Nanobody mutations at the catalytic cleft of a peptide deformylase

The catalytic cleft of peptide deformylase from a Spirochaetota bacterium mixes hydrophobic side chains, charged groups and exposed loop backbone. A binder has to cover the nonpolar surface while compensating the polar groups for the water they lose. Here a nanobody is varied against that site, and each mutant is compared with its parent, the best design up to that point. All structures and binding outcomes are computational predictions, and none has been measured.

Target sequence: MVTSTQHKLVFYGNKTLRSTAQEITQVTQEIRDLTDEMFAIMHKEQGIGLAAPQIDVPLQLLVIDIRSNKGPMMALINPRITAFSDEKDGYEEGCLSLPGITAEVIRPVGIQVEGIAINEKPVKFEATGLLARVLQHEIDHLNGKLFIDYLEDYKRKELNAQLKKIKKLNR

Starting nanobody sequence: QVQLVESGGGLVQPRGSLRLSCAASGFKIKKYDFSWYRQAPGKEREMVSTIEVSNSNTNYSDSVKGRFTISRDNAKNTVYLHMNSLKPEDTAVYYCNAFTGMRNPWGQGTQVTVSS

Co-folded model of the target and the binder:
């Protein structure tokens, strides 16, 4: 018999979504188990990226699984972006923690990323396209930033009613 | 809610043609990349075709190149797969897919059967 503590998605208004996530100093079995759970939650919700703050865990851990054409599947610990392209582009973003809300967000098209893999090996790589978009989105969660933070004031005001509803319905 | 619904499959003779439709609801297709995948019994799901948002570039797997054409109709919020010169090897369940707002929704698919 397996007894587990399962995490659940948290939504706009949750304080952990606005906190700075803590560094992971050792990849324990607990961290490996959390990573597996994060993949499961992300897949159940049909997401392609998830950060630990989105399940109320303030740790620097993210998972990505772009499930097209055997696209990249990864977990990153303590990730950081070390370079950004000058070129930027728009993409209609949404977030599992902000259901029903999407908006265009302008971001660099390419990045260089460092981090630690679940096997504790350091990694450094360049990402472009959808992977770069997803990485930037998920790393922002680790710094308490949401994609709506990039919107101009008038667009943010249009979303206030939806945001208040999400906050009220998911306290 | 975000949903993709595939249709247009059926039984067809070799060298025949079909048009598959992928109707989207809960979001507008014009800002997203779309792909068609297929899965034959006992095989892994494989990419068939992709249409990119930024420049409408299309890509095709080698097995369908020259025979299949992906397209979109933003007014109908629908993506199509035009399949010509069908072969028995094209028999599969066909799925459309998008990366929409950090989600990757999949529908139930539509069965295409090419008689042998």
């Amino acid at each position: 018999m397996v007894t587990s503590t399962q995490h659940k998605l948290v939504f706009y208004g949750n304080k952990t979504l606005r906190s700075t996530a803590q560094e992971i100093t050792q990849v324990t079995q607990e961290i490996r188990d959390l990573t597996d759970e994060m993949f499961a939650i992300m897949h159940k919700e049909q997401g392609i990226g998830l950060a630990a703050p989105q399940i109320d865990v303030p740790l620097q851990l993210l998972v990505i699984d772009i499930r097209s054409n055997k696209g990249p599947m990864m977990a990153l610990i303590n990730p950081r972006i070390t370079a950004f392209s000058d070129e930027k582009d728009g993409y209609e973003e949404g977030c599992l923690s902000l259901p029903g809300i999407t908006a265009e967000v302008i971001r660099p098209v390419g990045i260089q990323v460092e981090g630690i893999a679940i096997n504790e090996k350091p990694v450094k790589f360049e990402a472009t396209g959808l992977l770069a978009r997803v990485l930037q989105h998920e790393i922002d969660h680790l710094n308490g930033k949401l994609f709506i933070d990039y919107l101009e004031d008038y667009k943010r005001k249009e979303l206030n009613a939806q945001l208040k509803k999400i906050k009220k319905l998911n306290r | 809610q975000v949903q993709l619904v595939e249709s247009g499959g059926g039984l067809v003779q070799p060298r025949g043609s079909l048009r598959l439709s992928c109707a989207a609801s809960g979001f507008k297709i014009k800002k997203y990349d779309f792909s068609w995948y297929r899965q034959a019994p006992g095989k892994e799901r494989e990419m068939v075709s992709t249409i990119e948002v930024s420049n409408s570039n299309t890509n095709y797997s080698d097995s369908v190149k020259g025979r299949f054409t992906i397209s979109r109709d933003n007014a109908k919020n629908t993506v199509y797969l035009h399949m010509n010169s069908l072969k028995p090897e094209d028999t599969a369940v066909y799925y459309c897919n998008a990366f929409t707002g950090m989600r990757n929704p999949w529908g139930q698919g539509t069965q295409v059967t090419v008689s042998s």

Residues are numbered sequentially along each chain, without an antibody numbering scheme. In the starting model, CDR3 supplies most of the interface. Its G101, M102 and N104 form backbone-to-backbone hydrogen bonds with target G94, I48 and Q46, respectively. Binder M102 sits among target E93, G94, R133, V134 and H137, while binder F99 covers a largely hydrophobic patch and binder R103 lies against target L96. In CDR1, K31 forms a salt bridge with target E104 and Y32 rests on target E92. Framework M47 meets target N69.

The CDR3 mutation T100S gives a predicted loss, and the parent is kept. Binder T100 has no persistent target contact, and the mutant cannot be placed reliably, so contacts do not explain the result. The β-branched threonine may restrain the loop in a way that serine does not.

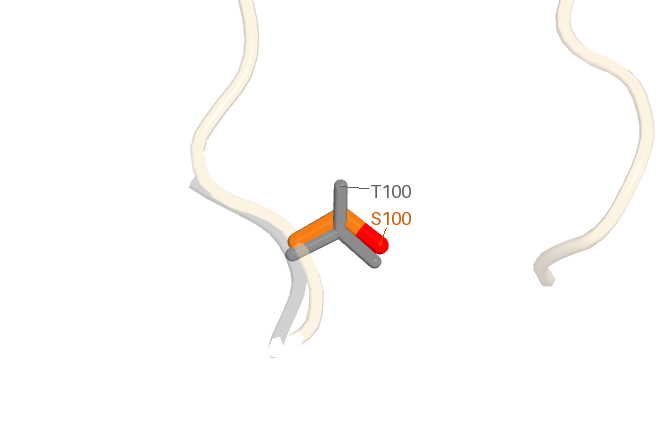
Binder T100S, with no target residue near enough to draw; close-ups show the old side chain in gray, the new in orange and target residues in blue. Dashes in these pictures mark polar contacts in a single prediction; a bond that most other predictions lack is treated as absent in the text.

F99I, at the adjacent CDR3 position, is predicted to be advantageous and is carried forward. Phenylalanine contacts target I48, I66, S68 and L130, whereas isoleucine keeps only I48 and L130. Meanwhile, binder N104 gains hydrogen bonds to the backbone of target I66 and R67. The smaller side chain may preserve the useful hydrophobic contact while letting the rest of the loop settle.

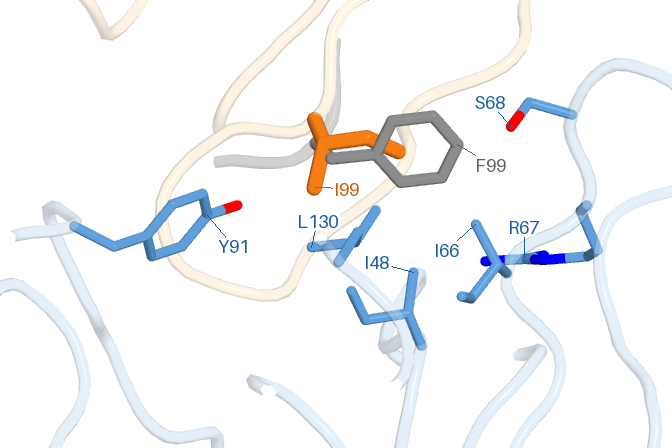
Binder F99I with target I48, I66, R67, S68, Y91 and L130.

Combining M102F and N104T in CDR3 produces a large predicted loss, and neither is retained. In the parent, M102 is surrounded by target I48, Y91, E93, G94, R133, V134 and H137, and binder N104 bonds to the backbone of target Q46, I66 and R67. The mutant has no dependable binding geometry. A rigid ring may fit poorly where flexible methionine lies, but its effect cannot be separated from that of the shorter threonine.

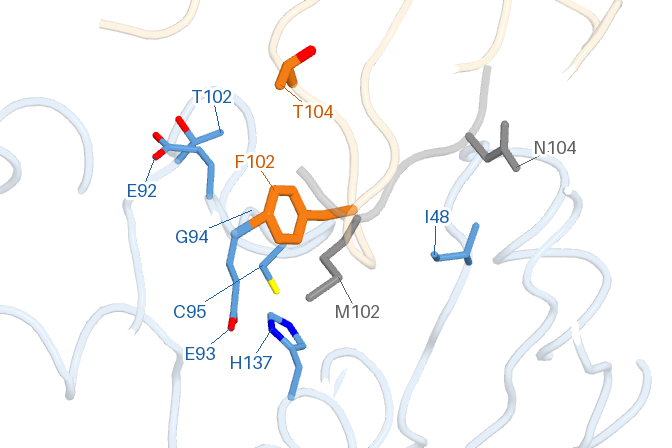
Binder M102F and N104T with target residues including I48, E93, G94 and H137.

K31Y in CDR1 together with M102Y in CDR3 is predicted to be severely damaging, so the parent stands. Binder K31 has no steady target partner in this parent, whereas M102 is extensively engaged. This makes the bulky phenol at 102 the likelier cause, although the mutations are not isolated and the mutant's position on the target is uncertain.

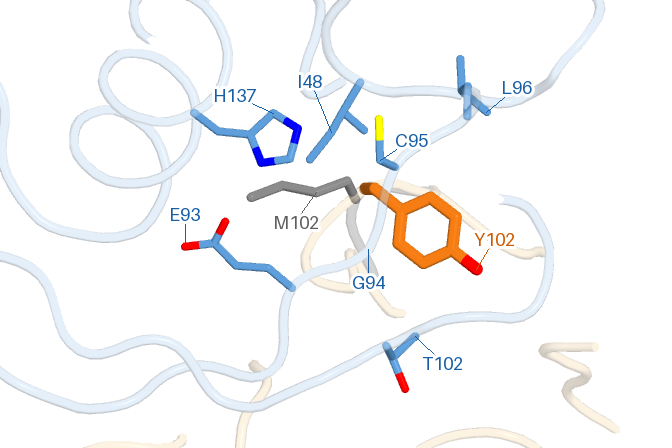
Binder M102Y with target residues including I48, E93, C95, L96 and H137.

The single CDR3 mutation G101R brings a large predicted loss and is discarded. The parent's glycine pairs its backbone with target G94, and no trustworthy complex emerges with arginine. Target E92 and E93 are nearby, but neighboring acids evidently do not guarantee a place for a positive charge. The long side chain and its guanidinium group may be hard to accommodate so close to the target backbone.

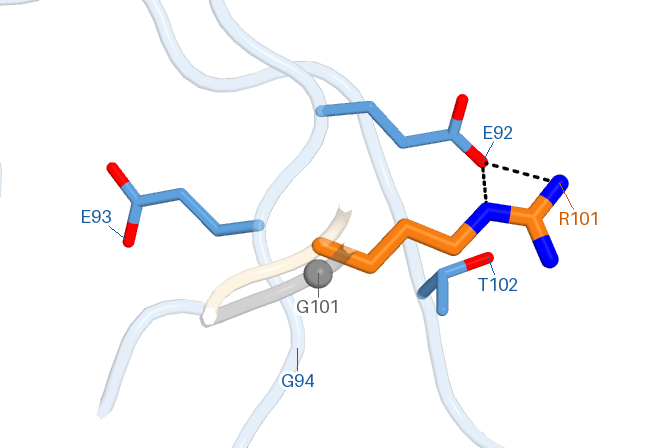
Binder G101R with target E92, E93, G94 and T102.

A CDR3 mutant carrying N97Q, M102R, R103L and N104H is predicted to be strongly damaging and is set aside. In the parent, N97 grazes target S68, M102 fills its pocket, R103 bonds to the backbone of target E45 and contacts target L96, and N104 bonds to target loop backbone. The new contacts cannot be assigned. Burying a charge at 102 and removing the polar end of R103 could both be costly, but this mutant cannot apportion the loss.

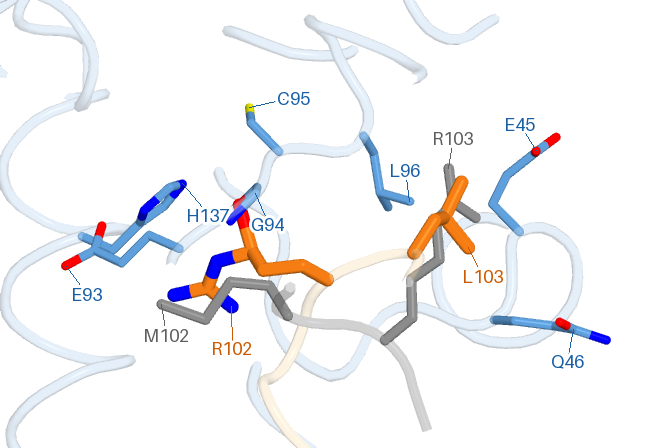
Binder M102R and R103L with target residues including E45, Q46, E93, L96 and H137.

R103N on its own causes a large predicted loss, leaving the parent in place. Arginine provides a hydrogen bond to the backbone of target E45 and contact with target L96, while the asparagine mutant has no well-defined placement. Asparagine can also donate hydrogen bonds, so its shorter reach, perhaps together with the missing charge, is a plausible explanation.

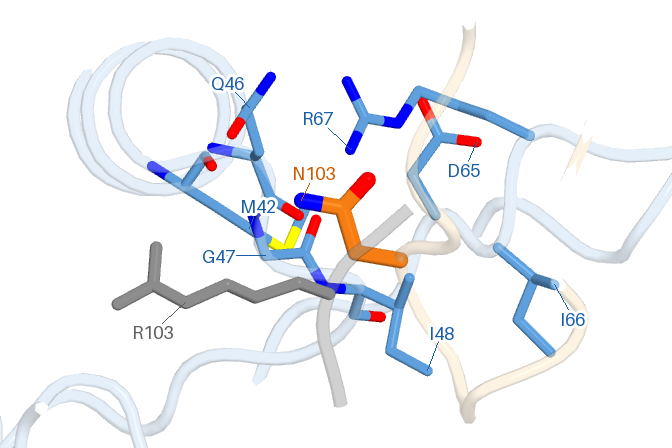
Binder R103N overlaid on the parent's pose, with target residues including M42, Q46, I48, D65 and R67.

N97Q alone is predicted to be highly damaging and is not kept. Binder N97, at the base of CDR3, makes only marginal contact with target S68, yet one added methylene leaves the complex unresolved. So faint a contact does not explain the loss, and a role in supporting the loop is possible. This mutation could by itself account for the loss in the earlier mutant that contains it.

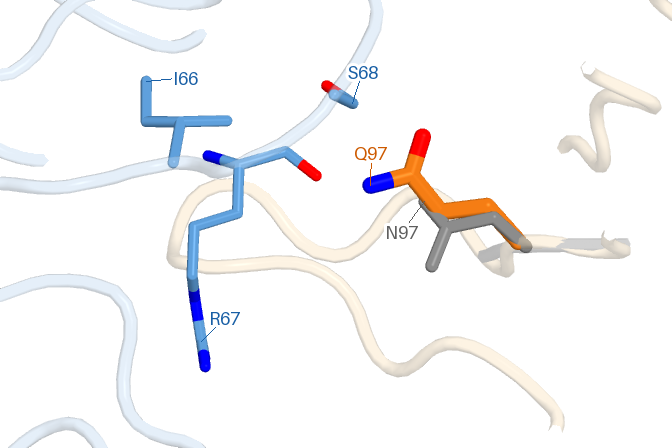
Binder N97Q overlaid on the parent's pose, with target I66, R67 and S68.

In CDR1, Y32G yields a predicted gain and joins F99I in the parent. The tyrosine only brushes target E92 by this stage, and glycine makes no lasting contact. Binder K31 now lies against target E92, while binder N104 loses its hydrogen bonds to target I66 and R67. Removing a little-used ring may let CDR1 rearrange favorably, and the lost bonds appear dispensable.

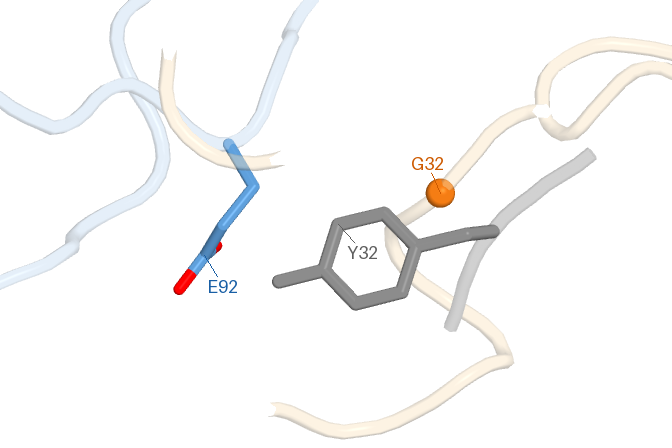
Binder Y32G with target E92.

I99M in CDR3 is predicted to be tolerated, with essentially no change, and isoleucine stays. Methionine keeps the contact with target I48 but gives up L130, and binder M102 loses its contact with target G94. The position seems to accept more than one medium-sized hydrophobic side chain, with no evident benefit from added flexibility.

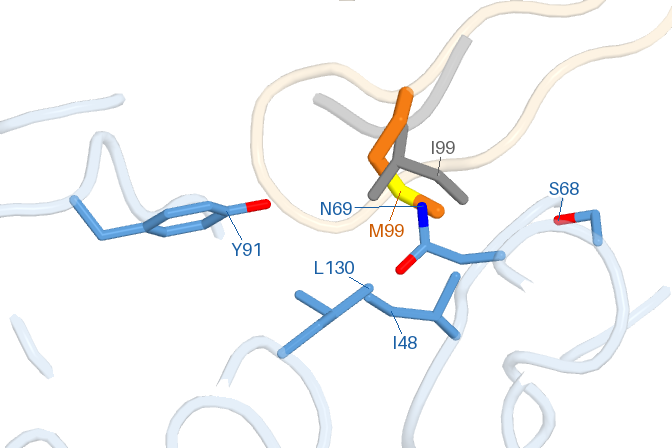
Binder I99M with target I48, S68, N69, Y91 and L130.

Together, the CDR3 mutations G101L, M102W, R103N and P105V lead to a large predicted loss and are dropped. The parent's G101, M102 and R103 bond to the backbone of target G94, I48 and E45, and its P105 lightly touches target Q46. No reliable arrangement is found for the mutant. Tryptophan may be too large for the methionine pocket, but R103N is already predicted to be damaging alone in an earlier parent, so little follows about the other mutations.

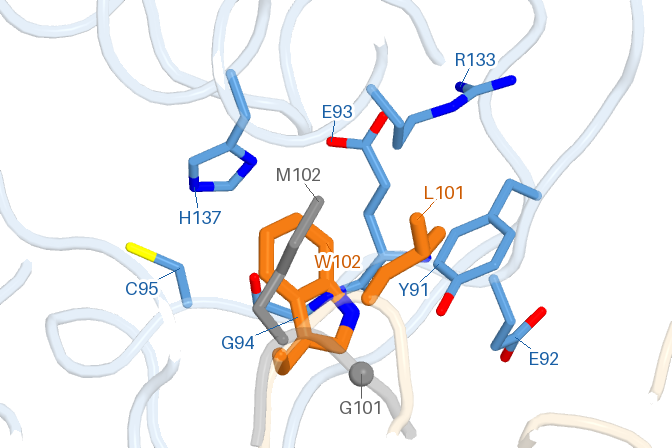
Binder M102W and G101L overlaid on the parent's pose, with target residues including Y91, E93, G94, R133 and H137.

The CDR3 pair G101Q and N104S is predicted to be advantageous, and both enter the parent. The two positions keep their backbone hydrogen bonds, to target G94 and Q46 respectively. Glutamine adds contact with target T102, while serine gives up the asparagine's contact with target I48. Elsewhere, binder M102 regains target Y91, and binder K31 and I99 lose their contacts with target E92 and I48, respectively. Neither mutation can be credited alone, but position 101 clearly need not be glycine. A neutral side chain shorter than arginine apparently fits there.

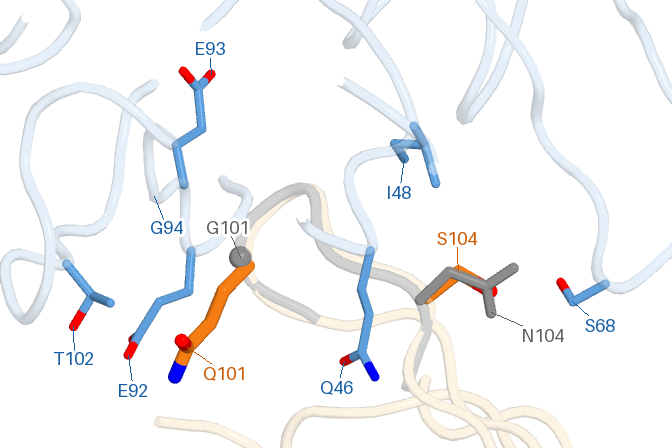
Binder G101Q and N104S with target residues including Q46, I48, E92, G94 and T102.

I29V and F34M in CDR1, N55T in CDR2 and P105V in CDR3 jointly give a predicted gain, and all are carried forward. Binder positions 29, 34 and 55 have no sustained target contact before or after, and valine at 105 skims target Q46 much as proline does. The new contacts arise elsewhere: binder Q101 adds a backbone-to-backbone hydrogen bond with target E92, and binder R103 settles against target Q46. This suggests an indirect effect through loop shape or internal packing, with the responsible mutation unknown.

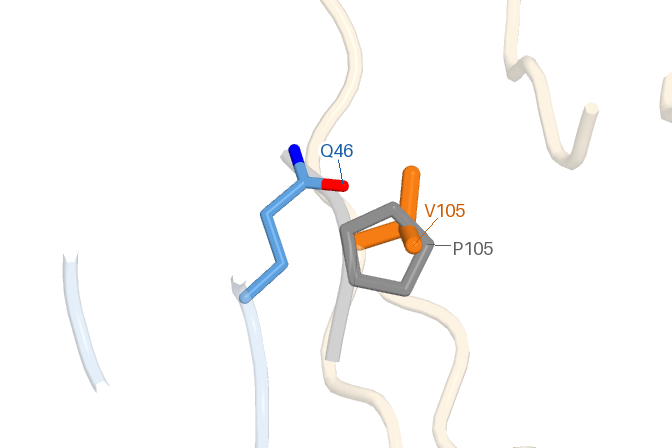
Binder P105V with target Q46.

Predicted binding is about unchanged by R103K in CDR3, and the parent keeps arginine. Lysine maintains the contact with target Q46 but lacks the hydrogen bond to the backbone of target E45. That bond therefore seems unnecessary here, at least when a long, positively charged side chain remains.

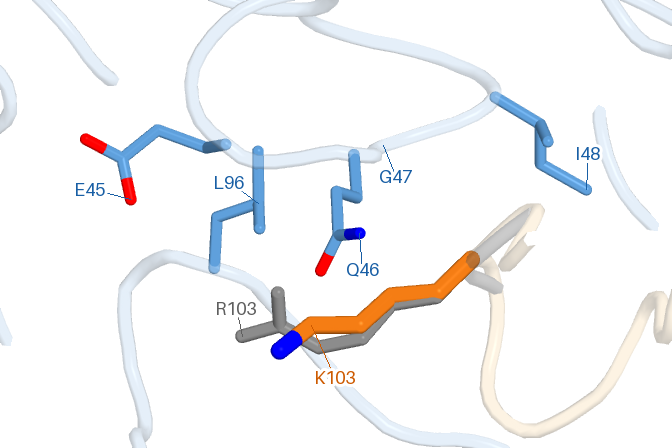
Binder R103K with target E45, Q46, G47, I48 and L96.

D33Y in CDR1, combined with I99L, S104N and V105I in CDR3, is predicted to be damaging and is not adopted. Binder position 33 trades a faint contact with target L130 for contact with N69. Leucine at 99 reaches target I48 and N69 as well as L130. Asparagine at 104 keeps its backbone bond, touches target I48 and hydrogen bonds to target S68, while binder position 105 stays at the edge of target Q46. Binder W106 gains a backbone hydrogen bond to Q46, and binder Q101 gains contact and a hydrogen bond with target E92.

Against these additions, the backbone pairing of binder Q101 with target E92 disappears, as do the salt bridge from binder K31 to E92 and the bond from framework Y37 to the backbone of target N69. The lost interactions may be worth more than the new ones, so a busier interface need not be a better one.

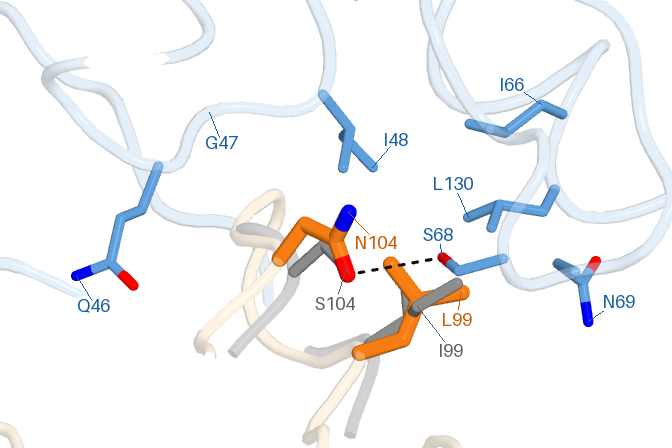
Binder I99L and S104N with target residues including Q46, I48, S68, N69 and L130.

With I99T and R103E in CDR3 there is a predicted loss, and the parent is unchanged. Isoleucine's close contact with target L130 gives way to glancing contacts with target I48, Y91 and L130. Glutamate at 103 still lies against target Q46 but loses the bond to target E45. Since lysine also lacks that bond without penalty, poorer hydrophobic coverage at 99 or a negative charge near E45 is the likelier cause.

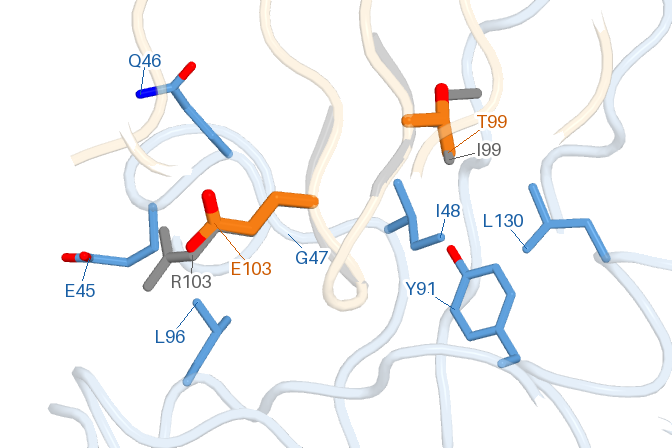
Binder I99T and R103E with target residues including E45, Q46, I48, Y91 and L130.

T50Y and N59W in CDR2, with I99W and M102R in CDR3, result in a large predicted loss and are rejected. In the parent, T50 and N59 only just reach target N69 and K70, respectively, while binder I99 rests on target L130 and M102 occupies its pocket. The mutant cannot be positioned with confidence. Crowding by the new aromatic rings and burial of arginine are both plausible, and they cannot be told apart.

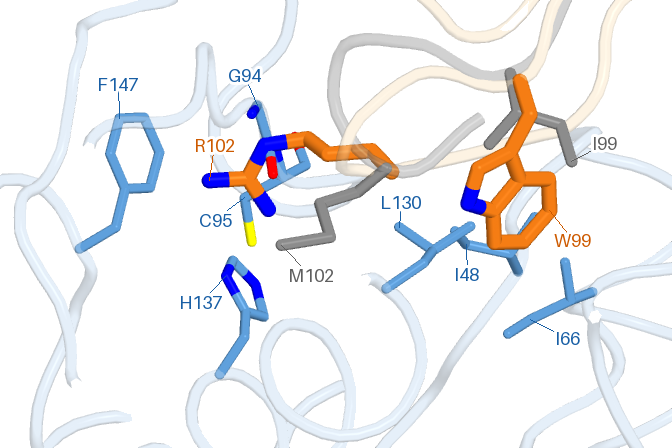
Binder M102R and I99W overlaid on the parent's pose, with target residues including I48, I66, L130, H137 and F147.

The best design overall carries I29V, Y32G, F34M, N55T, F99I, G101Q, N104S and P105V. It shows a large predicted gain over the start, and its interface is modelled with confidence.

Final nanobody sequence: QVQLVESGGGLVQPRGSLRLSCAASGFKVKKGDMSWYRQAPGKEREMVSTIEVSTSNTNYSDSVKGRFTISRDNAKNTVYLHMNSLKPEDTAVYYCNAITQMRSVWGQGTQVTVSS

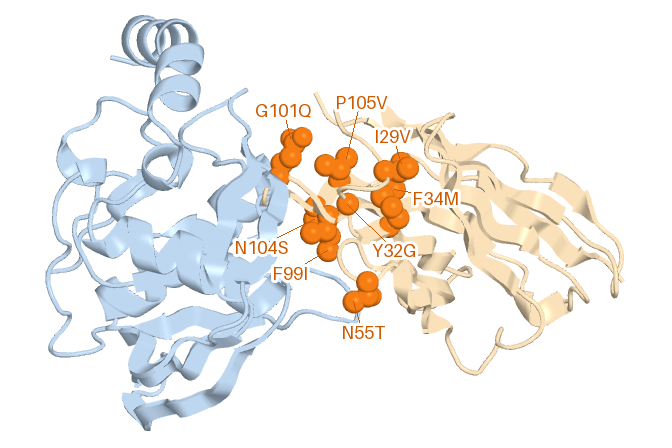
The final complex, with the target in pale blue, the binder in pale orange and side chains that differ from the start as orange spheres.

The predictions favor a binder whose CDR3 pairs with the target's exposed backbone: binder Q101 with target E92 and G94, binder M102 with target I48, and binder S104 with target Q46. Methionine is the best-supported choice for the pocket lined by target Y91, V134 and H137. Every mutant with an aromatic residue or arginine at binder position 102 shows a large predicted loss, although each carries other mutations. Binder position 99 favors a medium-sized hydrophobic residue, isoleucine or methionine, near target I48 and L130. Position 103 favors a long cationic one, and glutamine at 101 is favored in combination with serine at 104.

Around this core, the favored design has salt bridges from binder K31 and E52 to target E92 and K70, respectively, with framework Y37 and M47 at target N69 and binder V53 against target Y91. Glycine is preferred to tyrosine at binder position 32. The predictions disfavor arginine at 101 and asparagine at 103, and they support keeping binder N97 and T100, where even conservative mutations are predicted to be damaging despite little or no contact with the target.